# Fitting a nanobody to a GP-PDE domain surface

How does a binder grip a surface where oily side chains sit among charged and polar ones? Covering the oily groups is favorable, but polar groups that lose their water need new partners. That is the problem posed by this patch of helix and loop on a GP-PDE domain-containing protein from Gammaproteobacteria.

Target sequence: MSKAPLTPPPGPLNADQLVAHRGWRNRYPENTLLAVNGAIDAGARHIEIDIQFTADAEVVVFHDRNLLRMCEVDLDIYSLSFADLRQFKVTSAQRLGSHDTDTHISSLREVGALVACHPDVTLYIEIKKDILDHFSSEQTLAALAEALPELRPRVVLISFDYAILHHAAALGWRVGPVLCEWHDLDTPTLFPANPDCLFLDREQIPLDARLDALPFNCVVYEIGSRDAALDWLARGAAKVETYYIGEMLMALED

Starting nanobody (VHH): QVQLVESGGGMVQPGGSLRLSCAASGFTISDYIMSWVRRAPGKGPEWVSVIVTSGDITSYADSVEGRFTISRDNAKNTLYLQMNSLKPEDTALYYCARYGSGSSPLGFDYWGQGTQVTVSS

Here is the predicted structure of the unmutated complex.
Amino acid sequence: MSKAPLTPPPGPLNADQLVAHRGWRNRYPENTLLAVNGAIDAGARHIEIDIQFTADAEVVVFHDRNLLRMCEVDLDIYSLSFADLRQFKVTSAQRLGSHDTDTHISSLREVGALVACHPDVTLYIEIKKDILDHFSSEQTLAALAEALPELRPRVVLISFDYAILHHAAALGWRVGPVLCEWHDLDTPTLFPANPDCLFLDREQIPLDARLDALPFNCVVYEIGSRDAALDWLARGAAKVETYYIGEMLMALED
Amino acid sequence: QVQLVESGGGMVQPGGSLRLSCAASGFTISDYIMSWVRRAPGKGPEWVSVIVTSGDITSYADSVEGRFTISRDNAKNTLYLQMNSLKPEDTALYYCARYGSGSSPLGFDYWGQGTQVTVSS
């Protein structure tokens, strides 16, 4: 008896289970319009970015406090205007093997405008603790609201700083804590009451833990292969976060 | 036409000093982020120092910090690099470079022919 289906069954892994970490980082410089657009073009439905602020309080999409790793210049982002900052080249040529994807730093407003054109995309914005050394939580959240007009329902604010997430949740933002230590789960009042998700470092998770036993939609980050993604989903993760969004989505078409 | 002309290189003994100059024409140097870049024999370009448009913020590669000082003279439209406590590993062709402004091109859009610095006993 021949086994159905004549069409492929739904796989155990789909685009709703994948978060594009800093966009499509394996192909493009991280945290750029190229990386975000590349993830969207590959079929991503969930995209994560990191933010920092400039000296003149522009919200920019960038992971590090210092420009050295991504821009090859030893300058502190918090000492620069946005006008100066955007003159520096963002490159991953050493990792990618060419300068073909060199670009500039993007503002959150620019990334938000791109995402606004793609209604099936949810944007996860990591608020770095570095921001809170320079700006209050009130200033930070006000700047995010101003940069993202009409986009809030499709944004989840994520952070290692639980206090800013409590504040964001009180203002009606969707939030997702990034777990600092596994034992923080023993103190549920550390987190906002109804978070959209919980981000977990795969290296912090006990070998025998079941993520579906936790009262959260868990997102496990730094997952580099389809097999590892399937293993974490089978352990009860709701999603995995990967630098390899395009490669994983192309494997789904198999 | 944008032009950058470096000068002030030469031979010095270890521990010596040199001051490089970069005469700019065709643009106003204070409107741009300016940099010094060097290329040692058999190596690719290495960023040395940067000065931002405000002039108040400078930065240096770890290998030269504390020994080199970038500055500019807006009245003369000239960029400088004061190099002190020179080492043999500072031997290179030194370029003055201008960052592009706005959306294109990325990184440096103009640079000069360079001035040779040779540090040997």
């Amino acid at each position: 008896m021949s086994k159905a289906p004549l069409t492929p069954p739904p796989g155990p892994l789909n685009a709703d289970q994948l978060v594009a970490h800093r966009g499509w980082r394996n192909r493009y410089p991280e945290n750029t319009l190229l990386a975000v657009n590349g993830a969207i073009d590959a079929g991503a439905r969930h995209i994560e970015i990191d933010i920092q602020f400039t000296a003149d309080a522009e919200v920019v999409v960038f992971h590090d406090r210092n420009l050295l790793r991504m821009c090859e210049v030893d300058l502190d982002i918090y000492s620069l205007s946005f006008a100066d900052l955007r003159q520096f080249k963002v490159t991953s040529a050493q990792r990618l093997g060419s300068h073909d994807t060199d670009t500039h730093i993007s503002s959150l407003r620019e990334v938000g405008a791109l995402v606004a054109c793609h209604p099936d995309v949810t944007l996860y914005i990591e608020i770095k603790k570095d921001i809170l050394d320079h700006f209050s939580s009130e200033q930070t959240l006000a700047a995010l609201a101003e940069a993202l007009p009409e986009l809030r329902p499709r944004v989840v604010l994520i952070s290692f700083d639980y206090a800013i997430l409590h504040h964001a949740a009180a203002l009606g933002w969707r939030v997702g804590p990034v777990l600092c230590e596994w034992h923080d789960l023993d103190t549920p009042t550390l987190f906002p009451a109804n978070p959209d998700c919980l981000f977990l470092d795969r290296e912090q998770i006990p070998l025998d833990a079941r993520l579906d036993a936790l009262p959260f939609n868990c997102v496990v980050y730094e997952i580099g292969s389809r097999d590892a993604a399937l293993d974490w989903l089978a352990r009860g993760a709701a999603k995995v976060e990967t630098y390899y969004i395009g490669e994983m989505l192309m494997a789904l078409e198999d | 036409q944008v032009q950058l002309v470096e000068s002030g290189g030469g031979m010095v003994q270890p521990g010596g000093s040199l001051r490089l100059s970069c005469a700019a024409s065709g643009f106003t140097i204070s409107d741009y982020i300016m940099s010094w870049v060097r290329r040692a024999p058999g190596k690719g370009p290495e960023w040395v120092s940067v000065i931002v448009t405000s002039g108040d913020i400078t930065s240096y590669a770890d290998s030269v910090e504390g020994r080199f000082t970038i500055s500019r003279d807006n009245a003369k439209n000239t960029l400088y690099l004061q190099m002190n406590s020179l080492k043999p590993e500072d031997t290179a062709l030194y370029y003055c470079a201008r960052y592009g402004s706005g959306s294109s091109p990325l990184g440096f859009d103009y640079w000069g022919q360079g001035t040779q610095v040779t540090v040997s006993s």

Every structure and binding outcome here is computed, not measured. Numbering runs sequentially along each chain, without an antibody scheme. Each design mutates the incumbent, the best nanobody so far.

## CDR3 and the CDR2 flank

Problem: Does binding survive Tyr99→His in CDR3?

Solution: Yes, and it is predicted to improve, so His99 stays. It keeps tyrosine's contact with target Phe88 and adds target Gln87, which gains hydrogen bonds to the backbones of binder Asp31 and Gly100. A more compact ring may let those backbones approach.

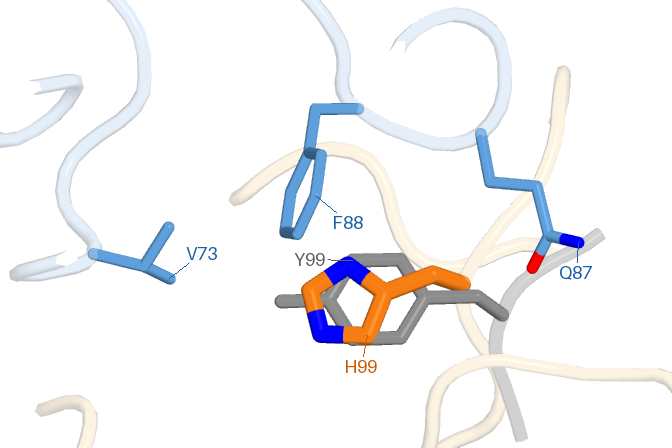
Tyr99→His near target Val73, Gln87 and Phe88, with the old side chain gray, the new orange and the target's residues blue. Here and below, any dashes link polar atoms that lie close in one sampled model; the discussion ignores those that don't recur across predictions.

Problem: What do Ser59→Arg in CDR2 and Ser101→Thr and Ser103→Thr in CDR3 do to the interaction?

Solution: They are predicted to loosen it greatly, leaving no reliable pose. Ser59's hydrogen bond to the backbone of target Asp74 may be hard for a long arginine to reproduce, but no mutation is isolated.

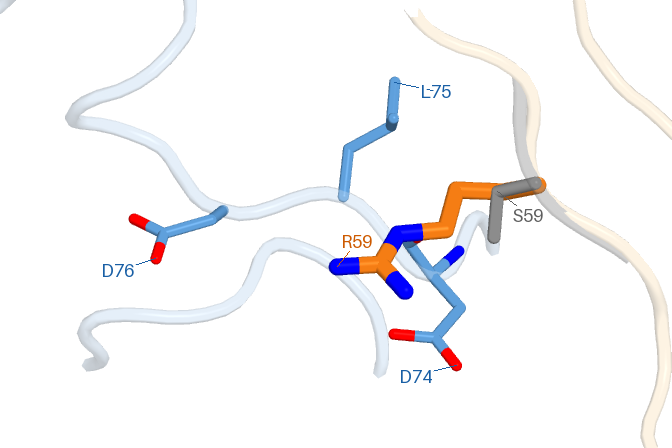
Ser59→Arg, overlaid on the incumbent's pose, near target Asp74, Leu75 and Asp76.

Problem: Does a CDR3 with Gly100→Trp, Gly102→Trp and Leu106→Tyr gain or lose affinity?

Solution: It loses much of its predicted affinity. Both tryptophans reach target His104, but the glycines' backbone hydrogen bonds to target Gln87 and Lys89 vanish, as does Leu106's contact with target Glu72. Added bulk apparently cannot compensate.

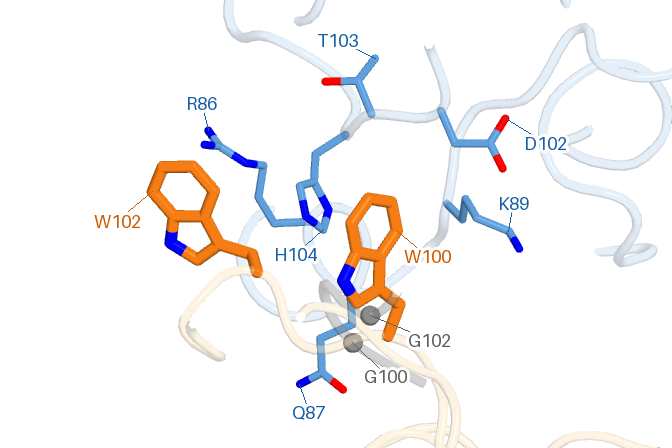
Gly100→Trp and Gly102→Trp near target Arg86, Gln87, Lys89 and His104.

Problem: What's the verdict on Ile57→Trp in CDR2?

Solution: Unfavorable: far weaker predicted binding, with no dependable pose. Isoleucine rests against target Ser79, where an indole may not fit.

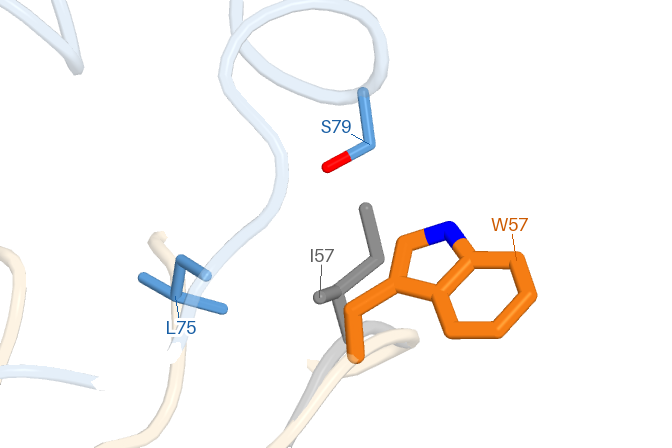
Ile57→Trp, overlaid on the incumbent's pose, near target Leu75 and Ser79.

Problem: Would Val52→Trp in CDR2 bind more tightly or more loosely than the incumbent?

Solution: Far more loosely, by prediction, and its placement is uncertain. Valine only grazes target Leu75, Leu80 and Asp84, but light contact need not mean room for a large ring.

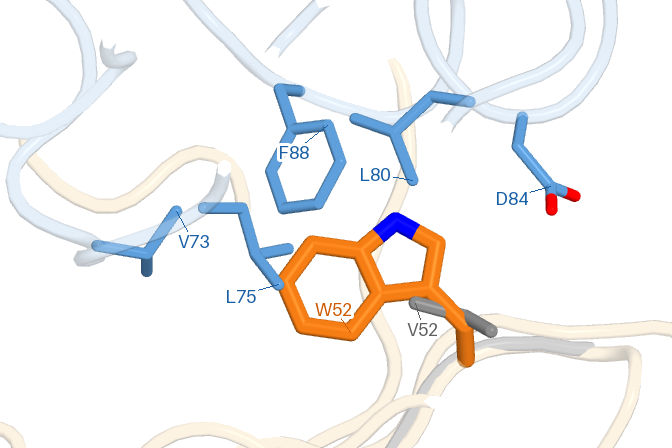
Val52→Trp, overlaid on the incumbent's pose, near target Leu75, Leu80 and Asp84.

## Around the target's Asp84 and Gln87

Problem: Does binding survive Ile33→Val in CDR1 with Ser101→Val and Ser103→Gly?

Solution: Yes, predicted binding improves, and all three carry forward. Val33 retains isoleucine's contacts with target Asp84, Gln87 and Phe88. Position 101 trades a backbone hydrogen bond to target Lys89 for packing against target Thr103 and His104, while position 103 stops brushing that lysine. The credit cannot be divided.

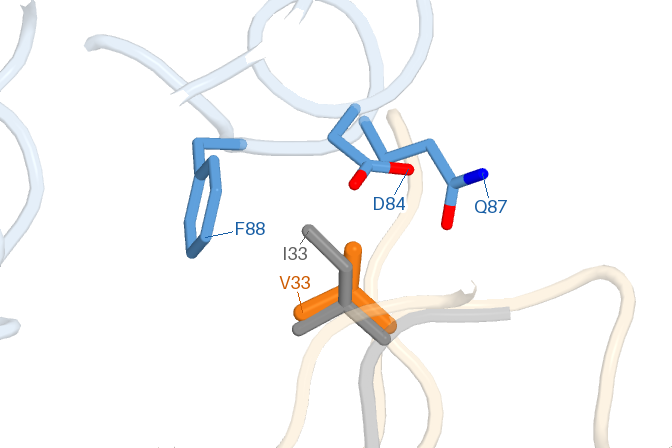
Ile33→Val near target Asp84, Gln87 and Phe88.

Problem: What does Val52→Thr, with Leu106→Phe and Phe108→Leu in CDR3, do to the interaction?

Solution: It loosens the modelled interaction. Thr52 settles against target Asp84 and Phe106 skims target Glu72, but position 108 leaves target Lys89, and binder Gly100 loses its backbone bond to target Gln87.

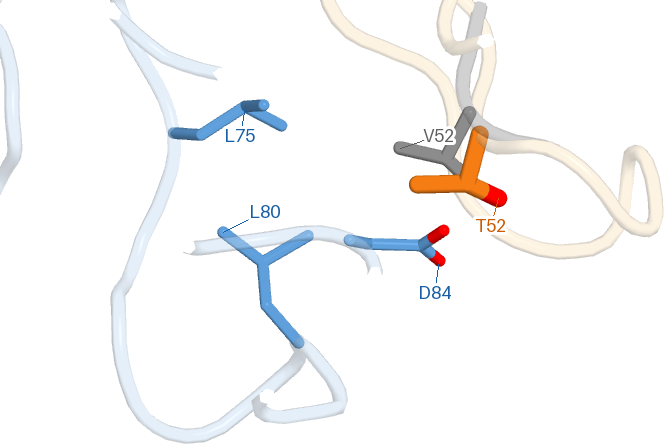
Val52→Thr in the triple mutant, near target Leu75, Leu80 and Asp84.

Problem: Does Val52→Thr alone gain or lose affinity?

Solution: It loses predicted affinity. Threonine still grazes target Leu80 and Asp84, but no longer Leu75. It swaps a methyl for a hydroxyl at similar size, suggesting that this leucine-lined spot prefers a small nonpolar group.

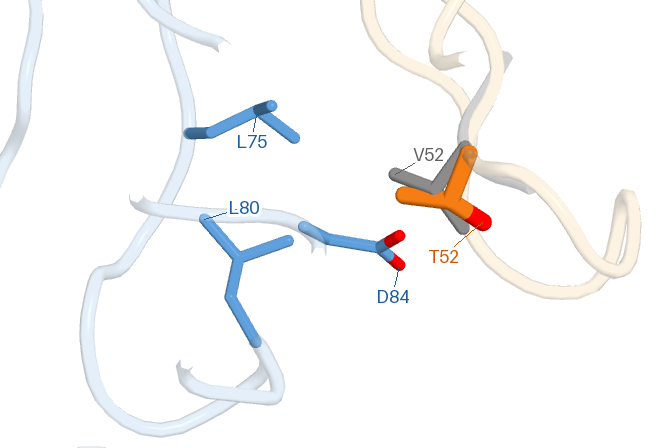
Val52→Thr alone, near target Leu75, Leu80 and Asp84.

Problem: What's the verdict on Asp31→Gln and Val33→Tyr in CDR1 with Val50→Ile in CDR2?

Solution: Much weaker predicted binding, without a trustworthy pose. Both valines lie against target Phe88, so enlarging them may cause crowding. Asp31 bonds to target Gln87 through the backbone, leaving its side chain's role unclear.

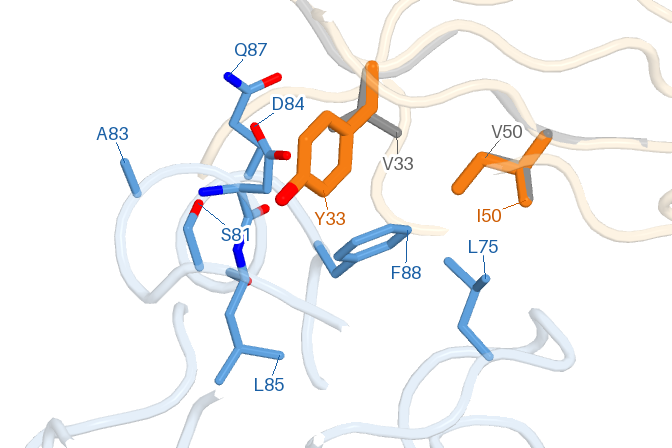
Val33→Tyr and Val50→Ile, overlaid on the incumbent's pose, near target Leu75, Asp84, Gln87 and Phe88.

## CDR3 against the target's loops

Problem: Would Val101→Ser, Leu106→Ile and Phe108→Ile tighten or loosen binding?

Solution: They are expected to loosen it. Serine gives up valine's packing against target Thr103 and His104, and binder Gly100's bond to target Gln87 disappears. Ile108 loses a faint contact with target Lys89, which Ile106 only brushes.

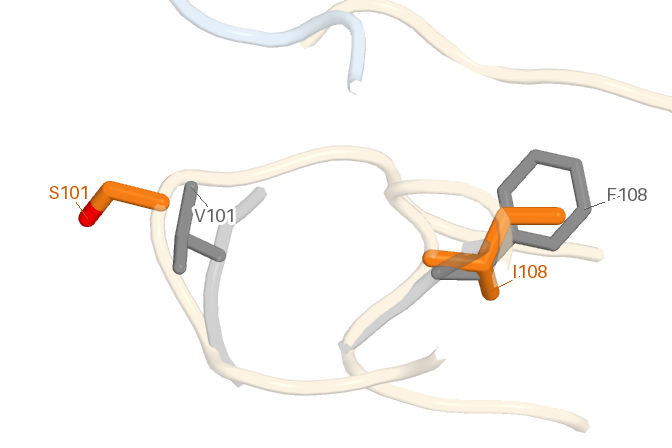
Val101→Ser and Phe108→Ile, with the incumbent overlaid on the new pose and no target residue close enough to draw.

Problem: Does binding survive Ser104→Gly, Pro105→Tyr and Leu106→Phe?

Solution: Yes, computed binding improves, making this the incumbent. Phe106 lies against target Glu72, where leucine lacked a stable contact, and Gly104 preserves the backbone bond to target Lys89. Tyr105 forfeits proline's backbone bond to the target's own His99. Phe106 also appears in an earlier losing design, so its surroundings may matter.

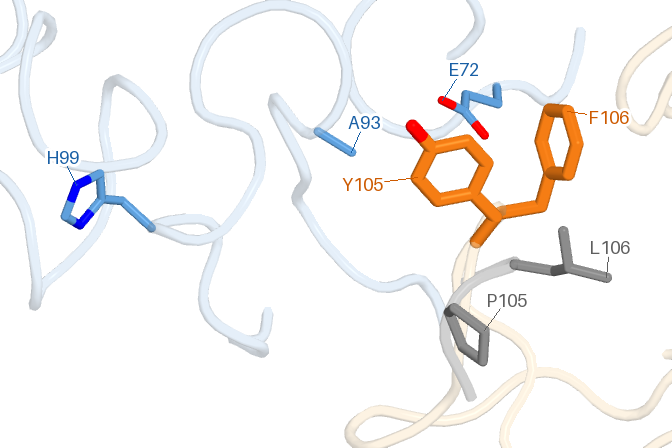
Pro105→Tyr and Leu106→Phe near target Glu72, Ala93 and His99.

Problem: What do Gly103→Ser, Gly104→Ser and Tyr105→Leu do to the interaction?

Solution: The predicted interaction loosens. Leu105 grazes target Asp102 and Thr103, but position 104 loses its bond to target Lys89, and binder Val101 and Phe106 leave target Thr103 and Glu72, respectively. The loop may be changing shape.

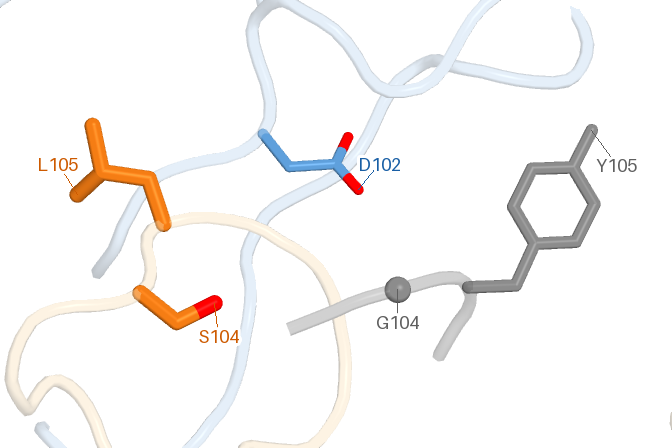
Gly104→Ser and Tyr105→Leu near target Asp102, with the incumbent overlaid on the new pose.

Problem: Do Gly100→Asn, Val101→Leu and Gly107→Leu raise or lower affinity?

Solution: They lower predicted affinity. Leu107 gains packing against target Phe88 and Lys89, but position 100 loses its backbone bond to target Gln87. Leu101 moves to that glutamine, abandoning target Lys89 and Asp102 through His104.

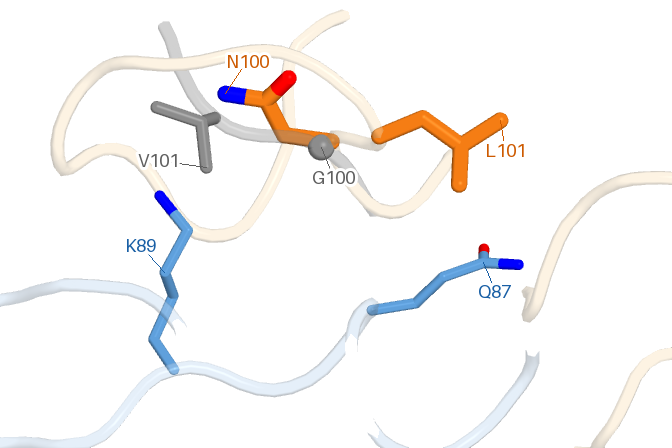
Val101→Leu and Gly100→Asn near target Gln87 and Lys89, with the incumbent overlaid on the new pose.

## Across the three CDRs

Problem: What's the verdict on Val50→Met, Val52→Glu and Gly102→His?

Solution: Far weaker computed binding, with no convincing pose. In the incumbent, Val50 covers target Val73 and Leu75, and Gly102 makes a backbone bond to target Asp102. Glu52 could bring negative charge beside target Asp84, though any of the three might be responsible.

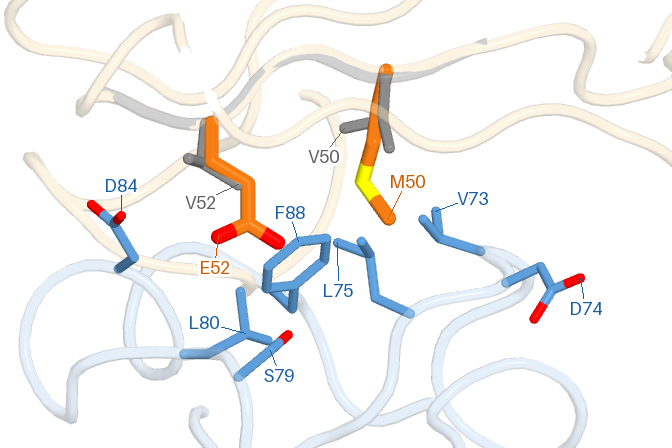
Val50→Met and Val52→Glu, overlaid on the incumbent's pose, near target Val73, Leu75, Leu80 and Asp84.

Problem: Would a design with Asp31→Ser, Val33→Gln and Ile57→Leu bind more tightly or more loosely?

Solution: Much more loosely, by prediction, and too uncertainly placed to read new contacts. Glutamine puts a longer, polar chain where valine meets target Phe88, and leucine reshapes the side chain facing target Ser79. Either could spoil the fit.

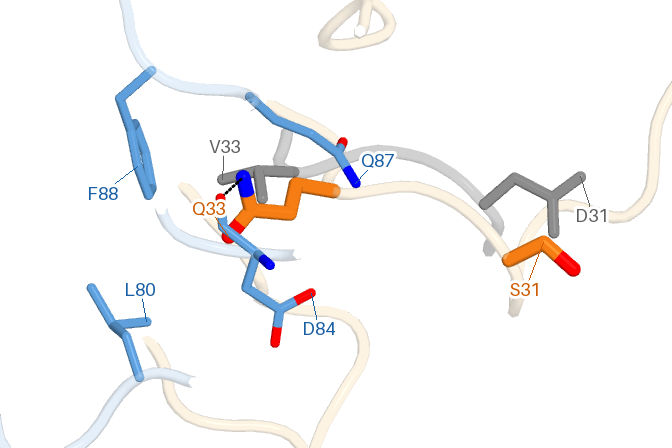
Val33→Gln and Asp31→Ser near target Leu80, Asp84, Gln87 and Phe88.

Problem: Does binding survive Val52→Thr, His99→Asn and Gly107→Lys?

Solution: No, it is predicted to weaken sharply. Asn99 merely skims target Gln87 and Phe88, where histidine sits snugly. Lys107 finds no lasting partner, and binder Phe106 leaves target Glu72. Thr52 meets target Asp84, but was unfavorable alone.

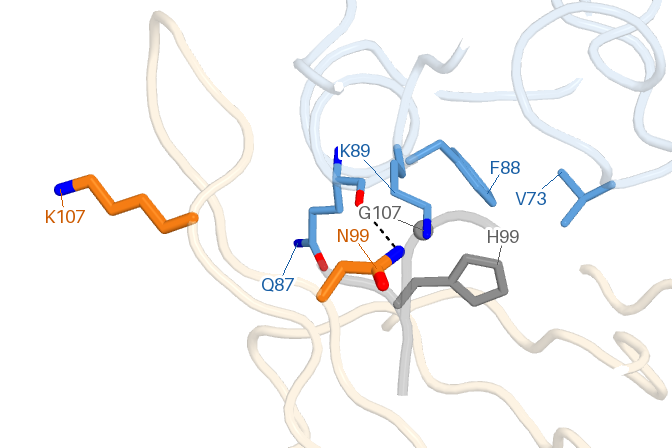
His99→Asn and Gly107→Lys near target Val73, Gln87, Phe88 and Lys89.

Problem: What does Tyr32→Asp in CDR1 do to the interaction?

Solution: It loosens the predicted interaction. Both residues only brush target Gln87, while binder Val50 exchanges target Val73 for Phe88. These contacts do not clearly explain the loss.

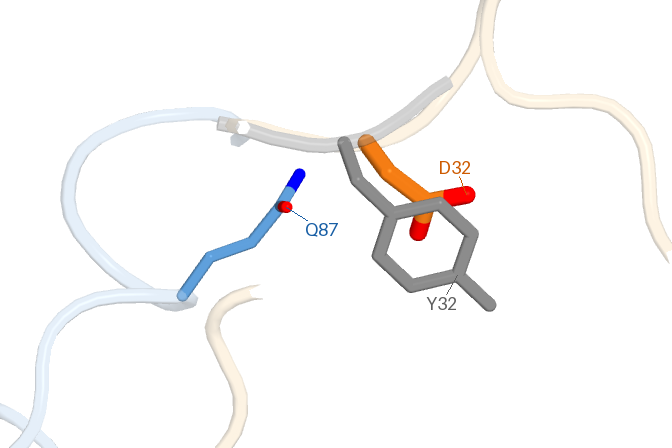
Tyr32→Asp near target Gln87.

## The whole interface

The best design carries Ile33→Val, Tyr99→His, Ser101→Val, Ser103→Gly, Ser104→Gly, Pro105→Tyr and Leu106→Phe. It is predicted to bind far better than the start, with a confidently modelled interface.

Final nanobody: QVQLVESGGGMVQPGGSLRLSCAASGFTISDYVMSWVRRAPGKGPEWVSVIVTSGDITSYADSVEGRFTISRDNAKNTLYLQMNSLKPEDTALYYCARHGVGGGYFGFDYWGQGTQVTVSS

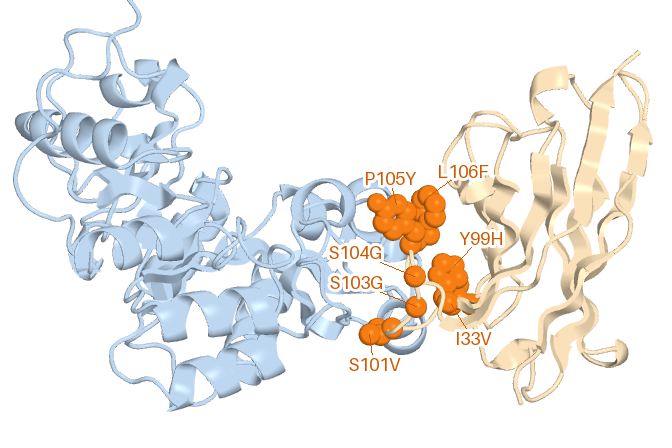
The final complex, with the target pale blue, the binder pale orange and side chains that differ from the start as orange spheres.

The predictions favor compact residues against target Gln87 and Phe88: a small branched side chain at binder position 33 and a histidine ring at 99, with backbone hydrogen bonds from positions 31, 33 and 100. Alongside, nonpolar binder Trp47 and Val50 cover the target's Val73 to Leu75 stretch, and Ile57 meets target Ser79. Small polar Thr53 and Ser59 bond to target Asp84 and the Asp74 backbone, respectively.

In CDR3, the favored combination has Val101 against the target's Asp102 to His104 loop, Phe106 against target Glu72, and glycines at 100, 102 and 104 making backbone bonds.

The predictions argue against tryptophan at binder positions 52 or 57, threonine at 52 and aspartate at 32. Less directly, the combined mutations warn against crowding positions 33 and 50, or trading CDR3's backbone hydrogen bonds for bulk.